# Shaping a nanobody against a PqqD family protein

Our target was a PqqD family protein, or possibly one domain of it, from an unclassified member of Candidatus Omnitrophota.

Target sequence: MVTSGFWNRVYRKNSNFIAREIAGEIIIVPIKREAQELSAIYNLSNEVAVRIWKLINGKRTLSEIKEKILQEFDVKEQQLKKDLREFIADLEKVGAVKKK

Starting nanobody: QVQLVESGGGSVQAGGSLRLSCVASGDTSRIKAVGWFRQAPGKEREGVAALRLVFGFTYYADSVKGRFTVSLDNAKNTVYLQMNSLKPEDTALYYCAASLKGWGKRVRDSDFDYWGQGTQVTVSA

Predicted structure:
Amino acid sequence: MVTSGFWNRVYRKNSNFIAREIAGEIIIVPIKREAQELSAIYNLSNEVAVRIWKLINGKRTLSEIKEKILQEFDVKEQQLKKDLREFIADLEKVGAVKKK
Amino acid sequence: QVQLVESGGGSVQAGGSLRLSCVASGDTSRIKAVGWFRQAPGKEREGVAALRLVFGFTYYADSVKGRFTVSLDNAKNTVYLQMNSLKPEDTALYYCAASLKGWGKRVRDSDFDYWGQGTQVTVSA
């Protein structure tokens, strides 16, 4: 199992989704192209999650995102590593981000 | 083994509000997502709102957007569904559910491992 490359990965937002910030939250909506396509809304309301979303730009590595979060929030690094790994996987499962 | 018990259902007129609660007990340490499903008579059960425990990443069906809010109180092991601006078409048996693996692109029954007994919500015109 190769896990050493995770922190060097770069993710980008999927252009098939529209994201809007409303009242400190991020609302993520898939772009409907066909009548039968997914009609669902995803929401990020946690302040750390909102910041992680904003830092995903197709250029920053996950390690760089982690370091910026550690600088900006009072969070434990080991807990952040676990949570960021799970959160990126969640965003990827719904298709909101893609590995570059 | 996880047990889920819903409460807060009842009858309300259109435009009204209700708050459902779901208390989880047992070994909840491995739960990754919780959510609410509903089933109206003669219809398939549908996911209406769900929340992943990491960062509270949430899902809402289009039919309830802007009207329903799912939330979690970890200290009480309780999941809430705040339902505002209720419509007759929201009438259904509402189920709380928990998932060990989380949901994918859609919130589907097959993604959830534990289920409550359901609580009835009836919205009159």

We number residues sequentially along each chain, without an antibody scheme. The target's site combined a strand, Ile41 to Leu44, with neighbouring loops and helices. One helical stretch offered hydrophobic Phe87, Leu91 and Val94 among charged Asp83, Glu86, Asp90 and Lys93. The nanobody began with CDR2 and adjoining framework along the strand, and CDR3 reaching target Leu38, Tyr42 and Val94.

Every structure and binding outcome here was computed with a model, not measured. At each step, a script mutated the best design so far, which we call the parent.

## 1. V54I/G104P

Binding after V54I/G104P was predicted to be far weaker, so we kept the starting design. In CDR2, Val54 had rested against the target's Asp83 and Glu86, while Gly104 in CDR3 grazed its Lys93 and Val94. The variant could not be placed reliably. Extra bulk or a stiffer loop might have been responsible, but we could not separate the two.

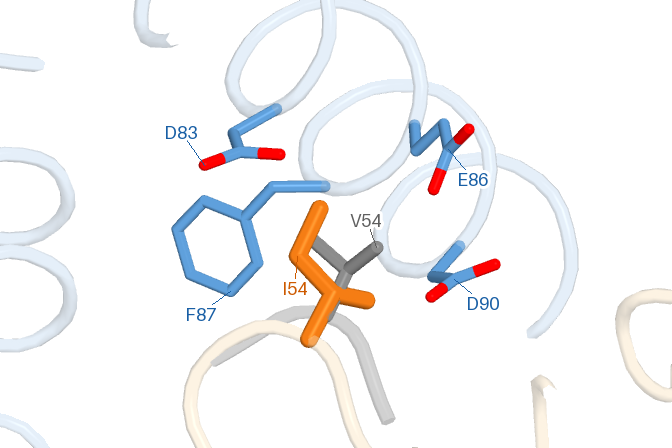
V54I beside target Asp83, Glu86, Phe87 and Asp90, with the old side chain gray, the new one orange and target residues blue. Throughout, dashed lines are the polar contacts of just the one model drawn; the description keeps to bonds found in a majority of the models.

## 2. V54L

As a result of V54L, predicted affinity decreased, and the parent stayed. Leucine kept valine's contacts with target Asp83 and Glu86 and also reached Phe87. Elsewhere, though, the binder's Trp103 lost touch with target Val94. Perhaps the longer side chain nudged the binder out of position, trading one hydrophobic contact for another.

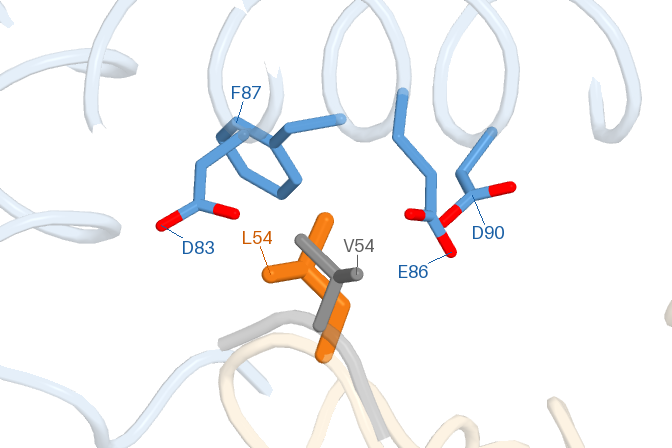
V54L with target Asp83, Glu86, Phe87 and Asp90.

## 3. T58K

With T58K in place, the parent was predicted to be outperformed, and we carried the mutation forward. This CDR2 position lay alongside the target's strand. Threonine had hydrogen-bonded to target Asn43 through both its backbone and its side chain, whereas lysine kept only the backbone pairing. The contacts did not explain the gain, but they suggested that threonine's hydroxyl was dispensable.

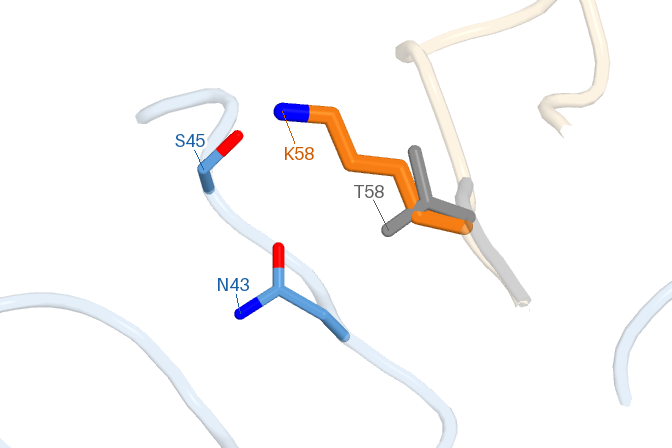
T58K next to target Asn43 and Ser45.

## 4. K58T/K101R

Binding after K58T/K101R was modelled as weaker, and both mutations were dropped. Threonine restored the extra hydrogen bond to target Asn43. In CDR3, Arg101 kept the backbone-mediated bond that lysine had made with target Lys93, but the binder's Trp103 left target Tyr42 and Val94. Undoing the previous step plausibly contributed, and arginine's share remained unknown.

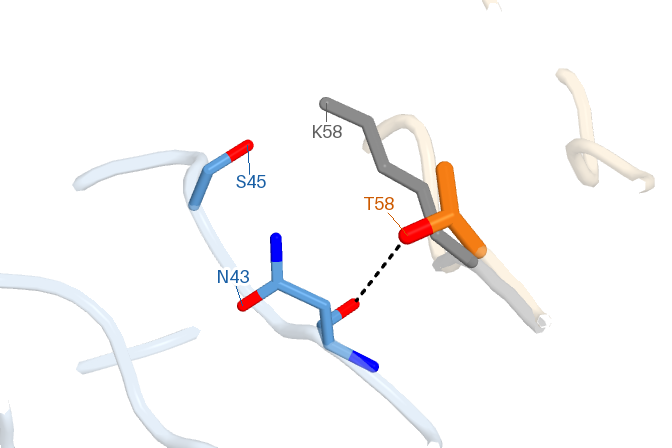
K58T next to target Asn43 and Ser45.

## 5. Y59V

As a result of Y59V, computed affinity fell sharply, so the tyrosine stayed. Its CDR2 ring had lain against target Ala40 and Tyr42, while valine touched Leu38 and Tyr42. In the binder's CDR3, Lys101 lost its bond to target Lys93, and Trp103 lost target Tyr42 and Val94. We inferred that the broad ring helped seat both loops in a way that a short, branched side chain could not.

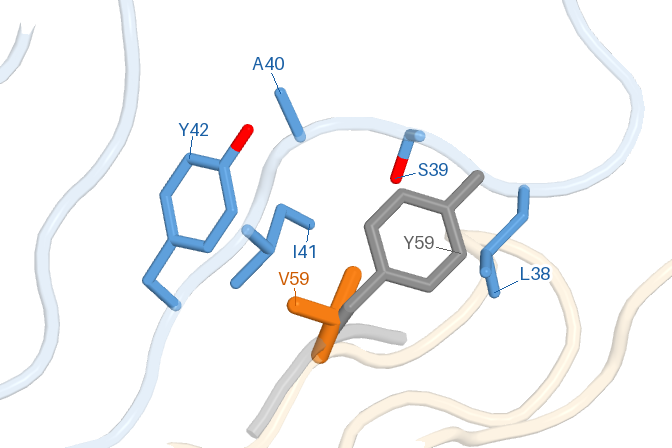
Y59V beside the target segment from Leu38 to Tyr42.

## 6. W103H/R106V

Set against W103H/R106V, the parent was predicted to be much the better binder, and it remained. In CDR3, Trp103 had covered target Tyr42 and Val94, and Arg106 had leaned on target Leu38. Both replacements were smaller, and valine also removed a positive charge. With no trustworthy arrangement of the complex, we could not tell which change mattered.

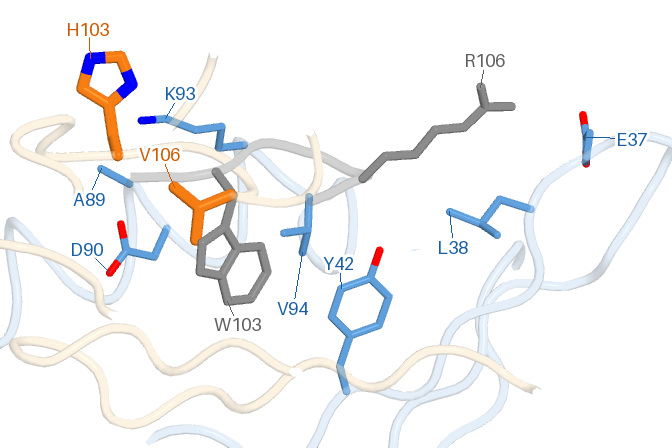
W103H/R106V laid onto the parent's pose, near target Glu37, Leu38, Tyr42, Lys93 and Val94.

## 7. W103P

Binding after W103P was predicted to be far weaker, and we set it aside. Proline gave up tryptophan's contacts with target Tyr42 and Val94 and only brushed Lys93. The binder's Tyr59 gained target Val94 but lost Ala40. Framework Asp62 left target Ser39 for a salt bridge with Arg33, a positive charge that also lay close to the binder's Lys65. In this parent, the rearrangement apparently failed to compensate for the missing ring.

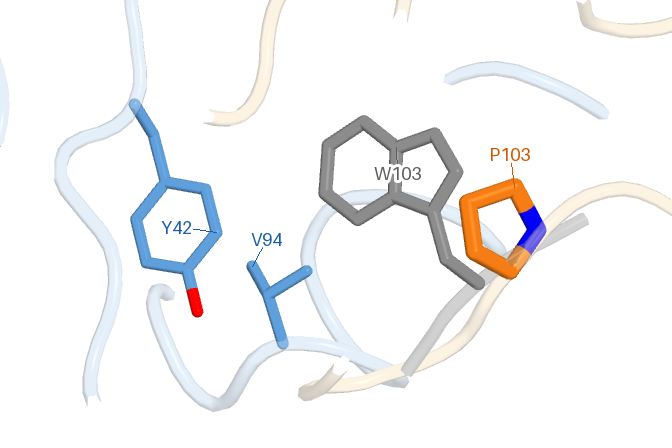
W103P opposite target Tyr42 and Val94.

## 8. V54N/F57Y

As a result of V54N/F57Y, modelled affinity dropped steeply, leaving the parent in place. In CDR2, Val54 had met target Asp83 and Glu86, and Phe57 had nestled among target Tyr42, Leu44, Asp90, Leu91 and Val94. The variant yielded no dependable complex. Both mutations added polar groups, which are costly to bury without hydrogen-bond partners, so either could have hurt.

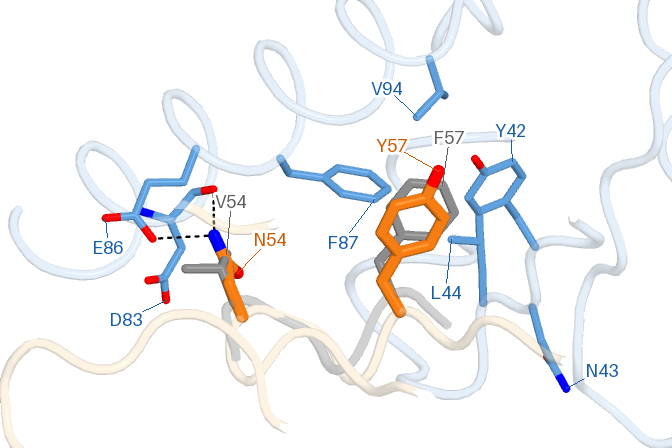
V54N/F57Y with target Tyr42, Leu44, Asp83, Glu86, Phe87 and Val94.

## 9. F55L/F57L/R106K

With F55L/F57L/R106K, the parent was predicted to be surpassed, and all three mutations went forward. In CDR2, Leu55 kept target Val48, Asp83 and Phe87 but gave up Asn46, Ala49 and Ile52. Leu57 kept target Leu44, Asp90, Leu91 and Val94 while releasing Tyr42. In CDR3, Lys106 only skimmed target Glu37 and Leu38, where arginine had pressed against Leu38.

The binder's Lys58 also gained a hydrogen bond to target Ser45, and its Lys101 lost the one to target Lys93. Smaller hydrophobic side chains may have let CDR2 settle more comfortably, though no single mutation could take the credit.

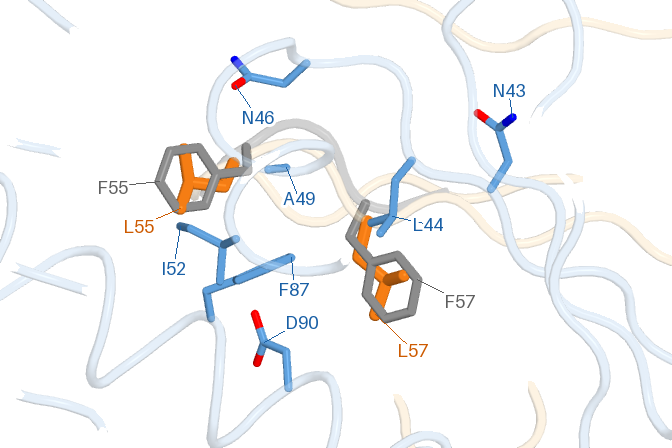
F55L and F57L among target Leu44, Asn46, Ala49, Ile52, Phe87 and Asp90.

## 10. V54P/G56A/G104R

Binding after V54P/G56A/G104R was computed to be much weaker, and none of it was retained. Pro54 still met target Asp83 and Glu86, while Ala56 and Arg104, like the glycines before them, made only glancing contact with the target. However, the binder's Leu55 lost target Val48 and its Trp103 lost target Tyr42. Adding a proline and removing two glycines may have distorted the loops.

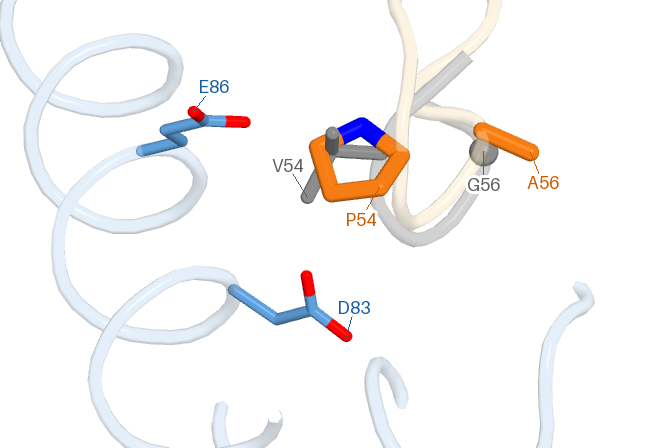
V54P and G56A with target Asp83 and Glu86.

## 11. L57V/K58F

As a result of L57V/K58F, predicted affinity plunged, and the parent stood. Leu57 had reached the target's hydrophobic patch at Leu44, Leu91 and Val94, and Lys58 had hydrogen-bonded to target Asn43 and Ser45. No convincing placement emerged for the variant. Valine may have been too short for the patch, or phenylalanine poorly suited to those polar neighbours.

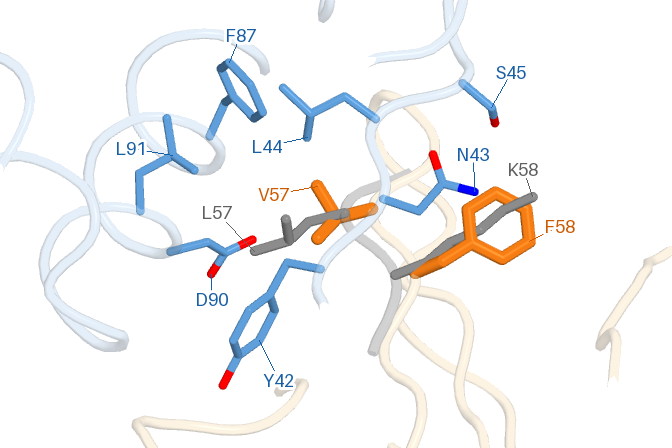
L57V/K58F among target Asn43, Leu44, Ser45, Phe87 and Leu91.

## 12. W103P/V107I

Once W103P/V107I was introduced, the parent was predicted to be outdone, and this variant replaced it. Proline again surrendered target Tyr42 and Val94 for a light touch on Lys93, and neither valine nor isoleucine at 107 held a lasting target contact. The binder's Tyr59 picked up target Val94, and its Asp62 moved from target Ser39 to Ile41. Its Lys105 gained a backbone pairing with target Ala40.

Why did proline fare differently from step 7? Ile107, the mutations from step 9, or both may have supported a loop shape that made use of it.

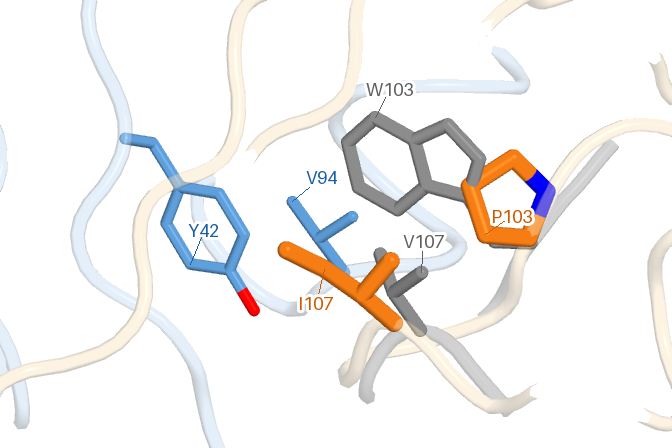
W103P/V107I with target Tyr42 and Val94.

## 13. G102D/G104S/K105H

Binding after G102D/G104S/K105H was predicted to be far weaker, and we kept the parent. In CDR3, Gly102 had grazed target Lys93, but aspartate put a negative charge near target Glu86. Ser104 lost glycine's faint contacts. His105 still touched target Val94 but lacked the backbone-mediated bonds to Ala40 and Tyr42. The binder's Leu57 and Tyr59 also lost target Val94 and Ala40, respectively. Repulsion and lost hydrogen bonds could both have contributed.

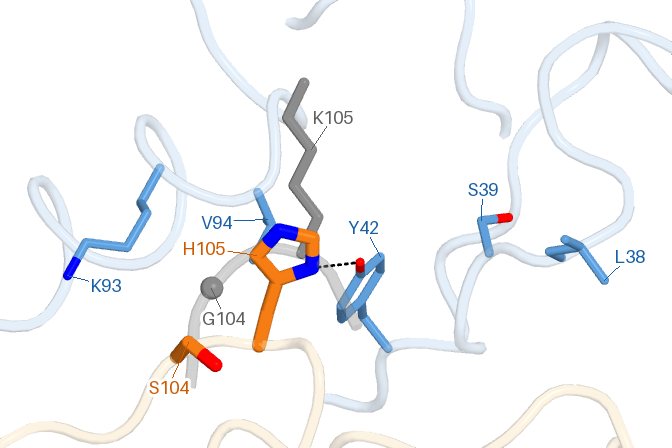
G104S and K105H near target Leu38, Ser39, Tyr42, Lys93 and Val94.

## 14. V54G/L55F/Y59E

As a result of V54G/L55F/Y59E, computed affinity decreased greatly, and the variant was discarded. Gly54 let go of target Asp83 and Glu86, and Glu59 lost tyrosine's reach to target Val94. Phe55 added target Ala49, Ile52 and Leu80. Meanwhile, the salt bridge from binder Arg52 to target Asp90 disappeared, as did the pairing of binder Lys105 with target Ala40. The larger ring apparently could not offset such widespread losses.

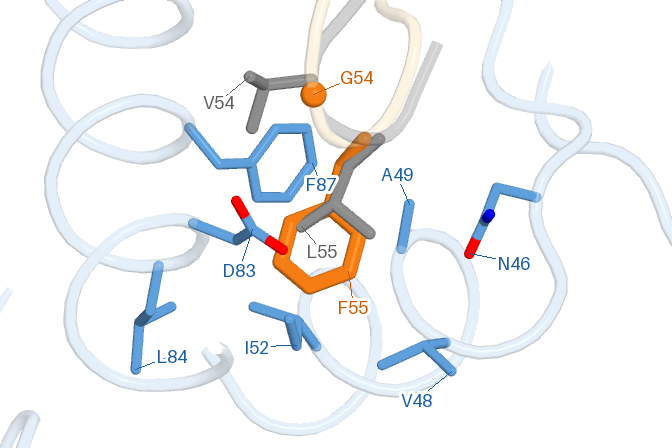
V54G and L55F with target Val48, Ala49, Ile52, Asp83 and Phe87.

## 15. P103Y/G104P

Compared with P103Y/G104P, the parent was predicted to bind far better, and we kept it. Tyr103 found no stable partner where proline had brushed target Lys93. Pro104, like glycine, just skirted target Lys93 and Val94. The binder's Tyr59 lost target Val94 and its Asp62 lost target Ile41, so moving the proline along CDR3 probably changed how the binder sat.

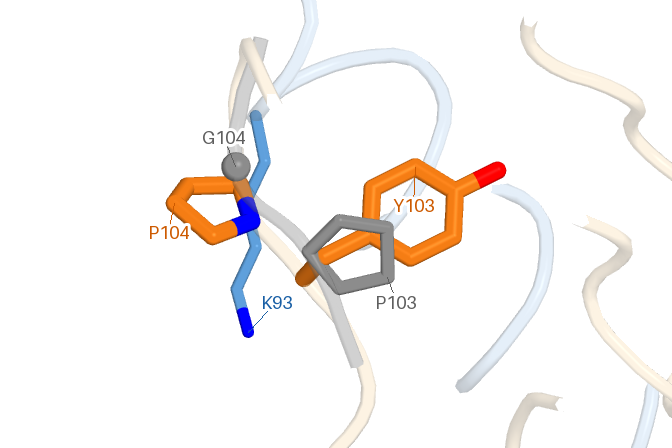
P103Y/G104P beside target Lys93.

## 16. L55F/K106R

Binding after L55F/K106R was modelled as weaker, so neither reversion was kept. Phe55 added target Ala49 and Ile52 to leucine's contacts. Arg106 still lay against target Leu38 and Ser39 but lacked the hydrogen bond that lysine by now made to the backbone of target Glu37. Either that loss or crowding by the ring could have outweighed the added hydrophobic contact.

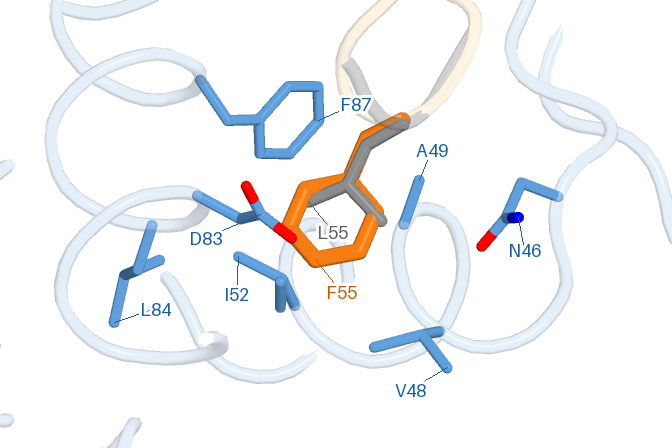
L55F among target Val48, Ala49, Ile52, Asp83 and Phe87.

## 17. P103W

As a result of P103W, predicted affinity fell a long way, and proline stayed. Tryptophan regained target Tyr42 and Val94. Yet the binder's Tyr59, Asp62 and Lys105 lost their respective contacts with target Val94, Ile41 and Ala40, the very ones gained in step 12. This single mutation suggested that, in this background, proline helped by letting other residues engage.

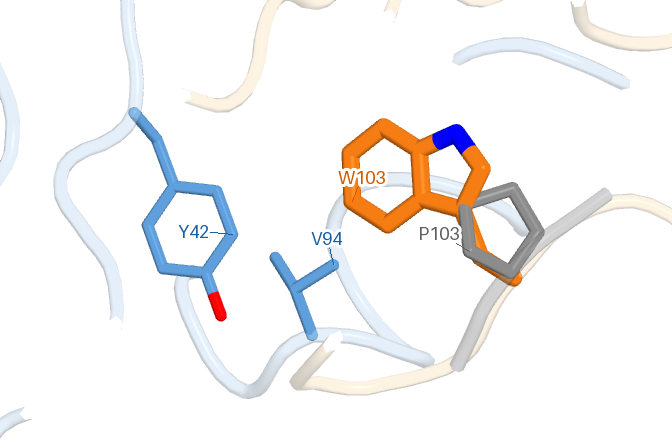
P103W opposite target Tyr42 and Val94.

## 18. R52K

With R52K, the parent was predicted to be roughly matched, and we retained arginine. In CDR2, Arg52 had formed a salt bridge with target Asp90 while lying near the like-charged Lys93. Lysine bridged to both Glu86 and Asp90 without that close approach, but binder Leu57 lost target Val94 and binder Tyr59 lost target Ala40. Gains and losses seemed to cancel.

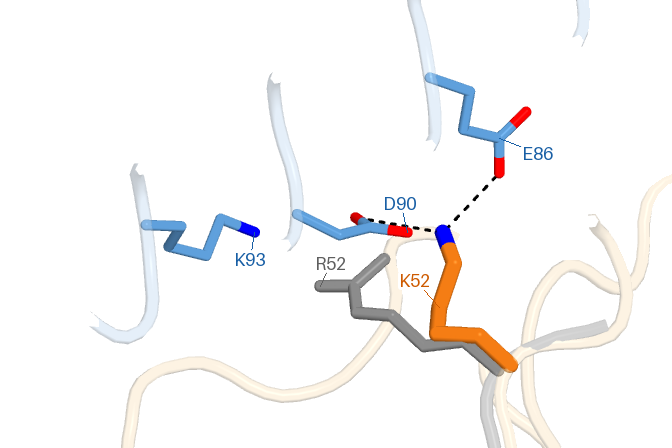
R52K with target Glu86, Asp90 and Lys93.

## 19. R52K/L55A

Binding after R52K/L55A was predicted to be far weaker, and the parent remained. The variant had no credible bound arrangement. Since R52K alone had been about neutral, suspicion fell on alanine, whose methyl group was probably too small to replace leucine against target Val48, Asp83 and Phe87.

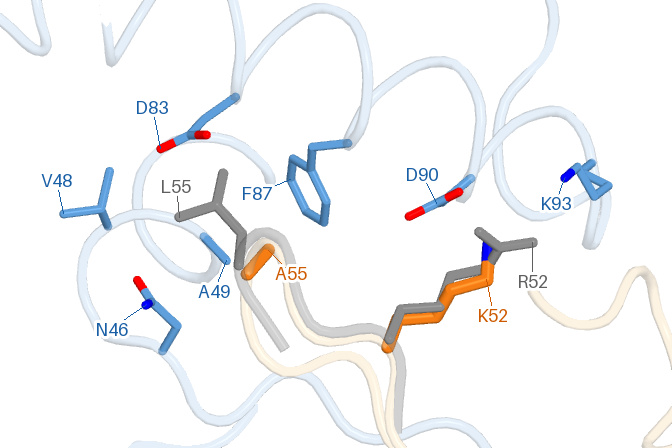
R52K/L55A with target Val48, Asp83, Phe87, Asp90 and Lys93.

## What this target wants

The best design came from step 12 and carried F55L/F57L/T58K/W103P/R106K/V107I. It was predicted to bind far better than the start, with a confidently modelled interface.

Final sequence: QVQLVESGGGSVQAGGSLRLSCVASGDTSRIKAVGWFRQAPGKEREGVAALRLVLGLKYYADSVKGRFTVSLDNAKNTVYLQMNSLKPEDTALYYCAASLKGPGKKIRDSDFDYWGQGTQVTVSA

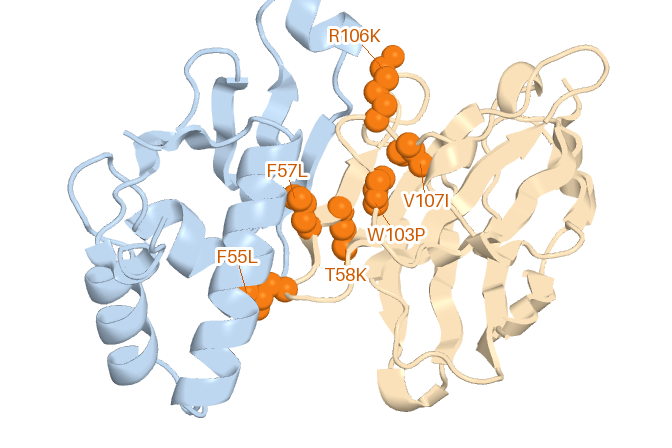
The whole final complex, with the target pale blue, the binder pale orange and side chains that differ from the start as orange spheres.

The predictions favored a binder that paired its backbone with the target: Lys58 with target Asn43, Tyr60 with target Ile41, and Lys105 with target Ala40. Framework Asp62 and Lys65 also rested against target Ile41.

Beside that pairing, they favored moderately sized hydrophobic side chains in CDR2. These were valine at 54, leucine at 55 against target Val48 and Phe87, and leucine at 57 against target Leu44, Leu91 and Val94, although the leucines were adopted only as part of a group. Position 59 did best with tyrosine, spanning target Ala40, Tyr42 and Val94. Position 52 accepted either arginine or lysine facing target Asp90, while lysines at 58 and 106 reached target Ser45 and Glu37. Proline at 103 was favored only alongside Ile107 and the mutations from step 9.

The predictions argued against replacing Val54 or Tyr59 and against shrinking the leucines. More tentatively, since these changes came in combinations, they disfavored replacing the loop glycines or bringing a negative charge near target Glu86. Throughout, extra contacts from one large side chain were a poor guide, and the favored designs were those that kept both loops seated together.